# Side-chain replacements in a minibinder against the low copy number virion structural protein

The target is the low copy number virion structural protein: MSSGANFASYMVGGRLDPPFMPTKTQPYIVGNRIESRGIGRVESTMQVSHDCELLAVAVGASFYESSDYWNLYVGDKLVCQRIFTKDLPEGMYFTAVIPCPTGTEFRFEFFNEGGRNKDIWVNYQMLQ

The starting minibinder is: SRRAIVARLERRAADYGRRLDALEEDEEVHAAKVVLGFGKLDIKPLERGLDTMEPKQFPIYVQFAEQHLDQTEEMLEKLEAERG

The two are predicted to dock like this:
Amino acid sequence: MSSGANFASYMVGGRLDPPFMPTKTQPYIVGNRIESRGIGRVESTMQVSHDCELLAVAVGASFYESSDYWNLYVGDKLVCQRIFTKDLPEGMYFTAVIPCPTGTEFRFEFFNEGGRNKDIWVNYQMLQ
Amino acid sequence: SRRAIVARLERRAADYGRRLDALEEDEEVHAAKVVLGFGKLDIKPLERGLDTMEPKQFPIYVQFAEQHLDQTEEMLEKLEAERG
């Protein structure tokens, strides 16, 4: 059992200079729910409808299996790769904002390796 | 103060947890518990960064925590009214 994994959020870095600092101030959280039924891959995509800045993503499940994992693409870039679910909600907090011009696509891939049916909640934590 | 802000957020999360635990478990109650869990996730970096977090970052993470807790409260109030 991992002794260092009591929480799933991470903070990295120190002082951030432009372009890595947020320029927007209003919170804007968008959630998606997807169903994972049996072993396999499921995917959720969404496009932002206006310019925003992505600062974090949070992932939770109705049932956790430690062999399951997810990826997140923002546009063409794989920004979260093979993030395994454990036994509680997990989040990735980016120390450098990811600018998301209108039309930027978030693509979330979930790999159910454990085989149990579950629902996945994904919240994109942004500023607008 | 930062400690006062974090303590307030923790009290909100604890209150919502107790109220959700009093409801019969189903998909809607579980969804609210997931959103509450996201709020709890947002609070953890604030606790660890009380003395060290950059001044511009602290209010942003407070805003995320508050938005998740606000959403939890909205879901909870709807559930309580429907089952009540």

All structures and outcomes described here are computational predictions, not measurements.

## 1. P to E at position 45

This design carries P to E at position 45 and is predicted to outperform the starting binder by a wide margin. The proline, in the binder's second helix, has no steady contact with the target, whereas glutamate lies against target Y93. Binder F64 meanwhile loses touch with target L127. The gain may reflect both the new contact and the removal of a helix-distorting proline. This becomes the working design, the best so far and the basis for further replacements.

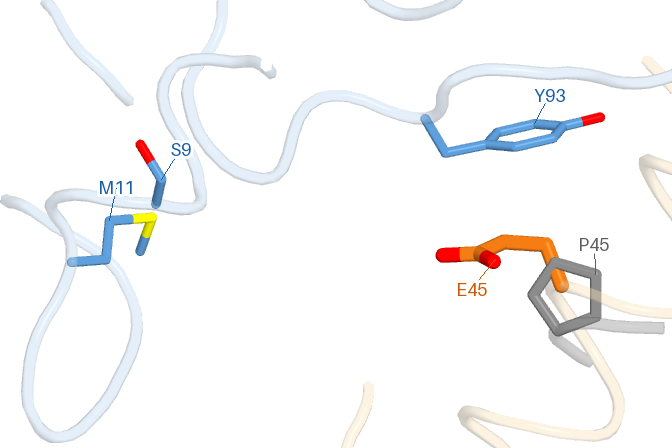
P to E at position 45, with the old side chain gray, the new one orange, and target S9, M11 and Y93 blue. The close-ups each come from a single predicted structure, whose polar contacts are dashed; a bond that most other predictions lack is treated as absent in the text.

## 2. L to I at position 41, Q to T at position 63

With L to I at position 41 and Q to T at position 63, predicted affinity declines. Isoleucine keeps leucine's contacts with target P89 and E90 but trades Y93 for G91. Threonine, in the third helix, meets target P27 as glutamine does. Binder D42 loses its backbone hydrogen bond to target Y93, a plausible cost that cannot be assigned to either replacement alone. Neither is kept.

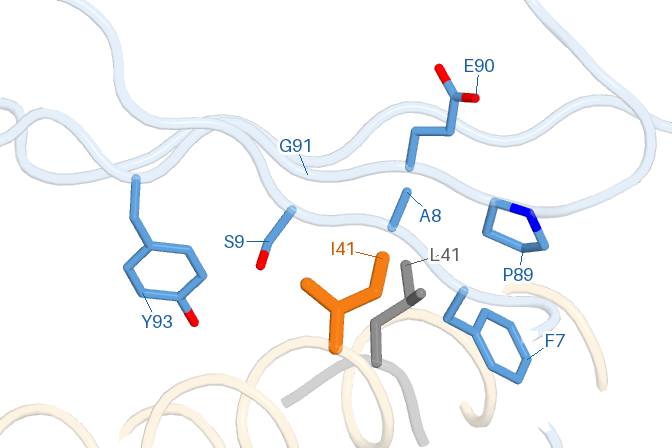
L to I at position 41, with target P89, E90, G91 and Y93.

## 3. F to L at position 64

Carrying F to L at position 64, the binder is expected to be far weaker than the working design. From the third helix, phenylalanine spans target P27, I29, L55, Q125 and M126, while leucine reaches only I29 and L55. This largely nonpolar strand surface seems to need a broad ring, and F64 stays.

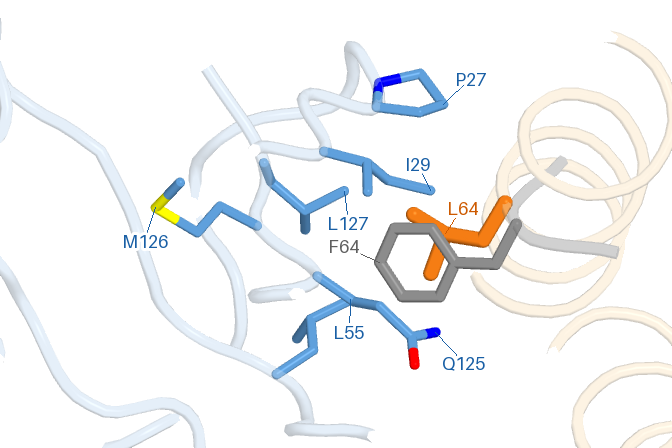
F to L at position 64, with target P27, I29, L55, Q125 and M126.

## 4. H to N at position 30

After H to N at position 30, modelled engagement with the target remains about steady. Histidine, in the second helix, touches target S62 and W121 and hydrogen-bonds to the backbone of A61. Asparagine makes no lasting contact, though binder A31 now meets target W121. The histidine's contacts may therefore bring little net benefit. The working design is unchanged.

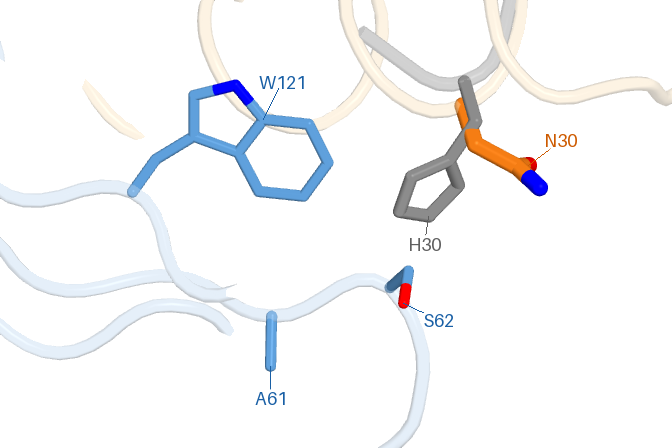
H to N at position 30, with target A61, S62 and W121.

## 5. F to N at position 64

The design with F to N at position 64 is computed to bind far more weakly than the working design and is set aside. It cannot be placed reliably on the target, so its contacts are unknown. A small polar amide is presumably a poor partner for target I29 and L55.

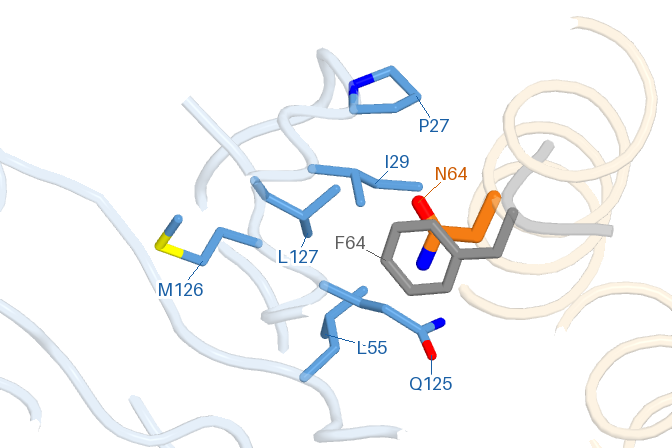
F to N at position 64, with target P27, I29, L55, Q125 and M126.

## 6. L to N at position 41, D to L at position 42

This design carries L to N at position 41 and D to L at position 42, and is predicted to fall far short of the working design. No dependable bound arrangement emerges. Leucine cannot reproduce aspartate's side-chain hydrogen bonds to target Y93 and Q125, and asparagine removes nonpolar surface that faces target P89. Either could contribute, and both are dropped.

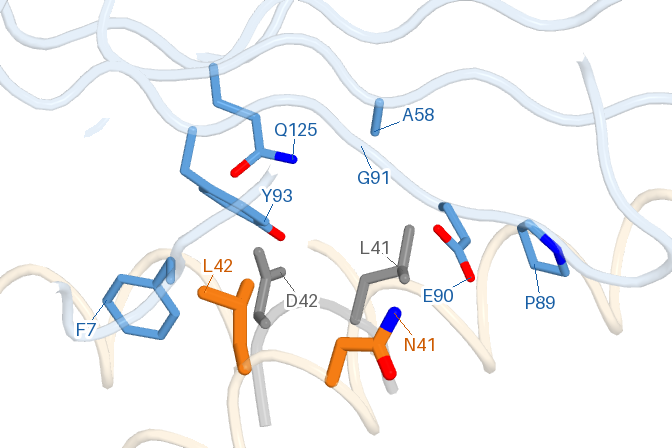
L to N at position 41 and D to L at position 42, with target P89, E90, Y93 and Q125.

## 7. E to P at position 45, Q to M at position 67

With E to P at position 45 and Q to M at position 67, predicted affinity drops sharply. In the working design, the glutamate touches target Y93 and the glutamine touches target P27 and I29, but this variant's placement is uncertain. Restoring proline undoes the large gain of design 1 and could suffice to explain the loss, leaving methionine's effect unresolved. Neither is retained.

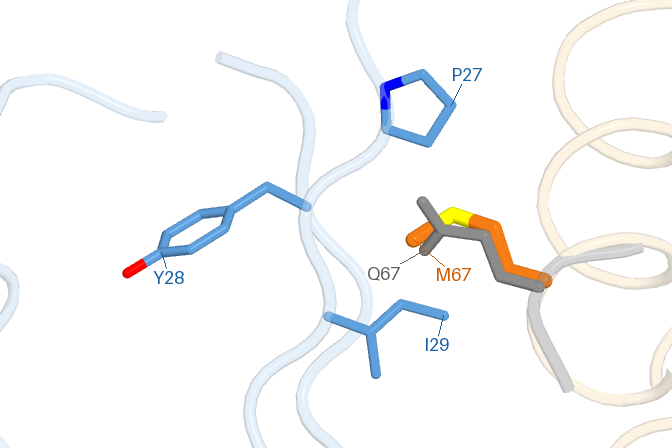
Q to M at position 67, with target P27, Y28 and I29.

## 8. D to L at position 42

Carrying D to L at position 42 alone, the binder is expected to be weaker than the working design. Leucine rests against target Y93, but the hydrogen bonds to Y93 and Q125 disappear. A regained contact between binder F64 and target L127 does not make up the difference. The target's hydroxyl and amide groups here appear to prefer a polar partner, and D42 stays.

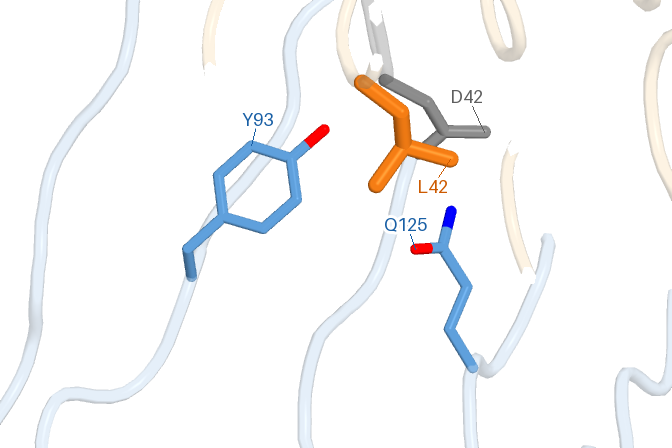
D to L at position 42, with target Y93 and Q125.

## 9. F to Y at position 64

After F to Y at position 64, modelled engagement weakens. Tyrosine preserves the contacts with target P27, I29, L55 and Q125, and hydrogen-bonds to the backbone of M126 instead of packing against that residue. The retained ring may explain why the loss is smaller than with leucine, while burying the hydroxyl may cost more than its bond repays. Phenylalanine is kept.

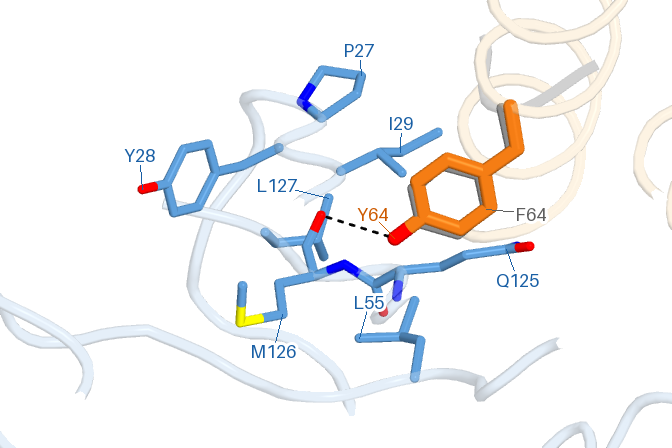
F to Y at position 64, with target P27, I29, L55, Q125 and M126.

## 10. F to V at position 64

The design with F to V at position 64 is computed to bind far more weakly than the working design and is discarded. Its position on the target is unresolved. Valine is nonpolar, but probably too short to span target P27, I29 and L55, and its branching near the backbone suits helices poorly.

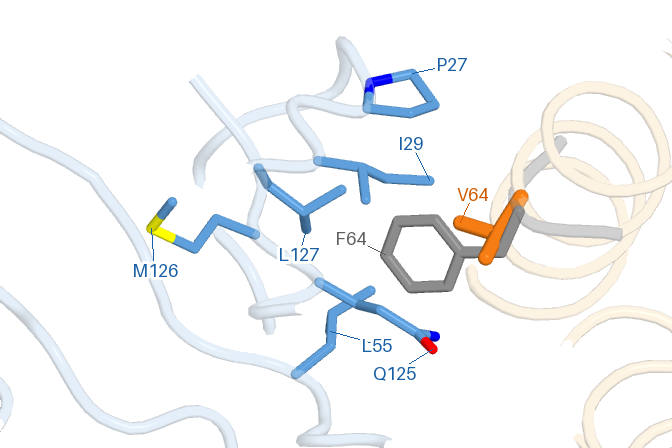
F to V at position 64, with target P27, I29, L55, Q125 and M126.

## 11. V to Y at position 34

This design carries V to Y at position 34 and is predicted to underperform the working design severely. Valine, in the second helix, sits against target W121. With tyrosine there is no trustworthy model of the complex, so crowding by the larger ring is only a possible explanation. V34 stays.

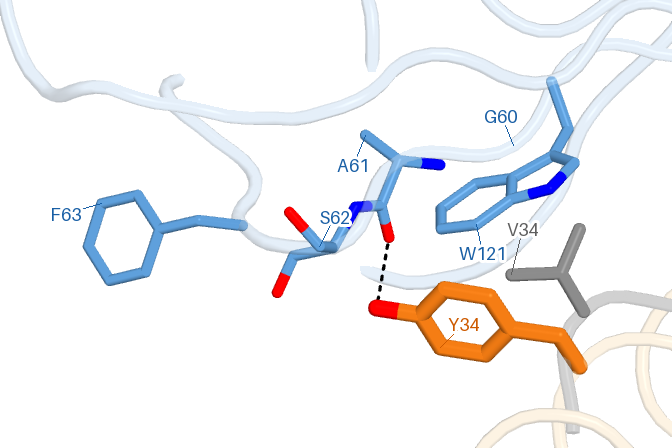
V to Y at position 34, with target G60, A61, S62 and W121.

## 12. H to I at position 30

With H to I at position 30, predicted affinity improves greatly. Isoleucine gives up the hydrogen bond to the target's A61 backbone but keeps contact with S62 and W121. Binder A31 also meets target W121, and binder Q57 reaches target M21.

Asparagine brings the same A31 contact without benefit, so the likelier cause is isoleucine itself, which can cover the tryptophan ring without burying polar atoms. This becomes the working design.

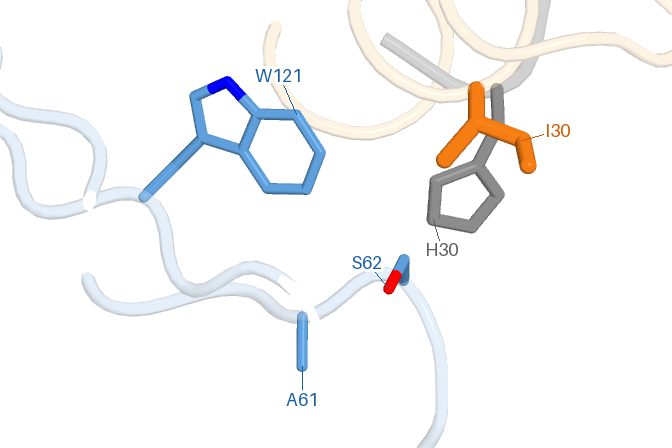
H to I at position 30, with target A61, S62 and W121.

## 13. F to L at position 64, alongside I30

Carrying F to L at position 64, the binder is expected to be far weaker than the new working design. Of phenylalanine's target partners, leucine retains only I29, and binder I60 loses target P22. The improvement at position 30 apparently does not make the ring dispensable, so F64 remains.

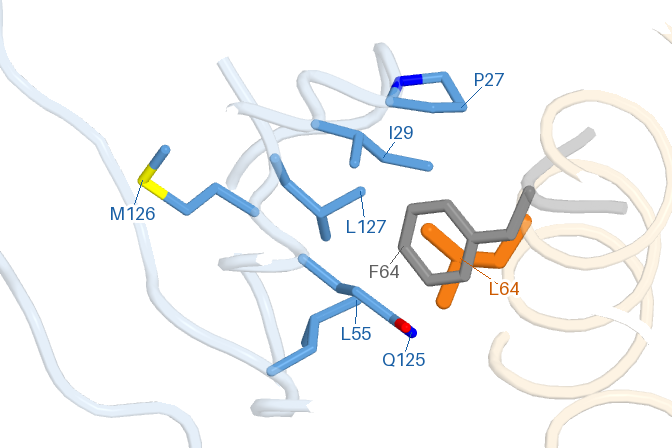
F to L at position 64, with target P27, I29, L55, Q125 and M126.

## 14. A to K at position 31

After A to K at position 31, modelled engagement is essentially unchanged. Lysine touches target W121 just as alanine does, and binder Y61 gains contact with target Y93. This second-helix site seems to accept a long, charged side chain without profiting from it. The working design keeps alanine.

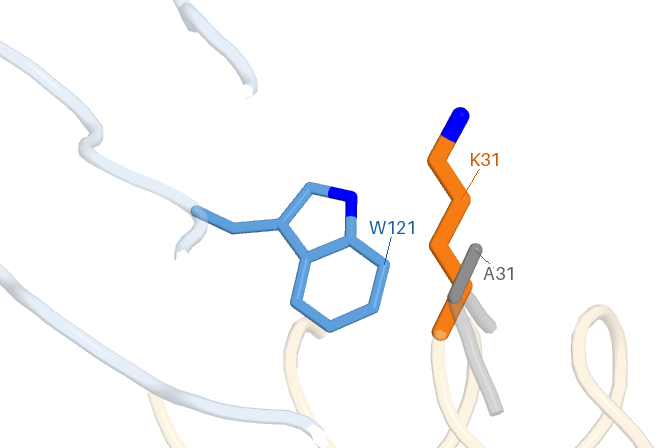
A to K at position 31, with target W121.

## 15. L to A at position 41, Q to L at position 57

The design with L to A at position 41 and Q to L at position 57 is computed to bind more strongly than the working design. Alanine sheds leucine's packing against target P89, E90 and Y93 and makes a backbone hydrogen bond to Y93. In the third helix, the new leucine covers target M21 and P22, where glutamine meets only M21. Binder K56 and Y61 gain target P22 and Y93 respectively, while binder Q67 loses target P27.

Leucine plausibly suits the nonpolar methionine and proline of this target loop, and alanine may let the second helix settle closer, but their contributions cannot be separated. Both enter the working design.

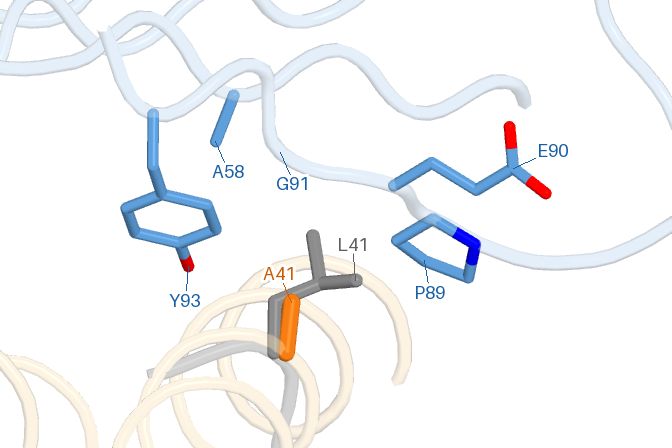
L to A at position 41, with target P89, E90, G91 and Y93.

## 16. E to K at position 45, H to N at position 68

This design carries E to K at position 45 and H to N at position 68, and is predicted to roughly match the working design. Lysine preserves the contact with target Y93. Asparagine loses histidine's packing against target I29 and Q125, but keeps the hydrogen bond to N123 and adds one to Q125. Binder F64 regains target L127, and binder Q67 shifts from target I29 to P27.

The tolerated charge reversal suggests that position 45 depends more on avoiding proline than on charge, although the replacements could offset each other. Neither is adopted.

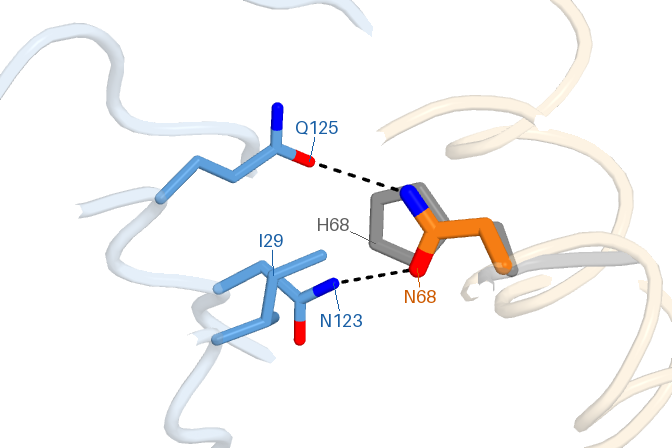
H to N at position 68, with target I29, N123 and Q125.

## 17. E to I at position 54, Y to F at position 61

With E to I at position 54 and Y to F at position 61, predicted affinity is about unaltered. Isoleucine, in a binder loop, touches target M21 as glutamate does. Phenylalanine, in the third helix, keeps target Y93 and adds L55, while binder A41 picks up target E90. The contacts do not explain why this extra packing brings no gain. The working design stands.

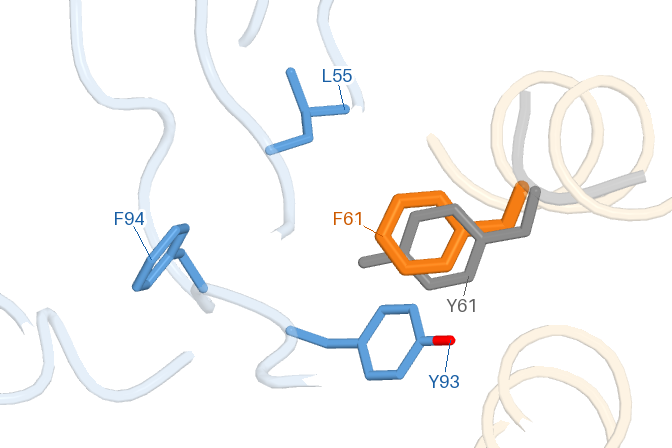
Y to F at position 61, with target L55, Y93 and F94.

## What the target wants from a binder

The best overall is design 15, predicted to bind far better than the start: SRRAIVARLERRAADYGRRLDALEEDEEVIAAKVVLGFGKADIKELERGLDTMEPKLFPIYVQFAEQHLDQTEEMLEKLEAERG

It carries H to I at position 30, L to A at position 41, P to E at position 45 and Q to L at position 57.

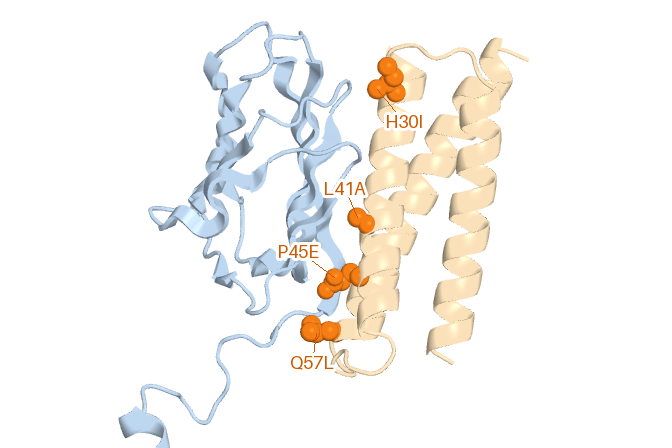
The final complex, with the target pale blue, the binder pale orange and side chains that differ from the start as orange spheres.

The predictions favor a binder whose second and third helices cover nonpolar patches on the target's strands while satisfying the polar groups between them. Binder position 64 does best with phenylalanine against target P27, I29 and L55. Beside target W121, the preferred side chains are aliphatic: isoleucine at 30 and the compact valine at 34. Binder F38 lies across target A58 to G60, P89, W121 and N123, though no replacement tests its importance.

Among polar contacts, the predictions favor aspartate at 42, hydrogen-bonded to target Y93 and Q125, while either histidine or asparagine at 68 can bond to target N123. Alanine at 41 and leucine at 57 are favored as a pair. Positions 31, 54 and 61 appear tolerant of the replacements tried, the latter two tested only together.

The predictions argue against proline at 45, tyrosine at 34, leucine at 42, and a smaller or hydroxyl-bearing side chain at 64. An added contact or hydrogen bond does not by itself ensure stronger predicted binding.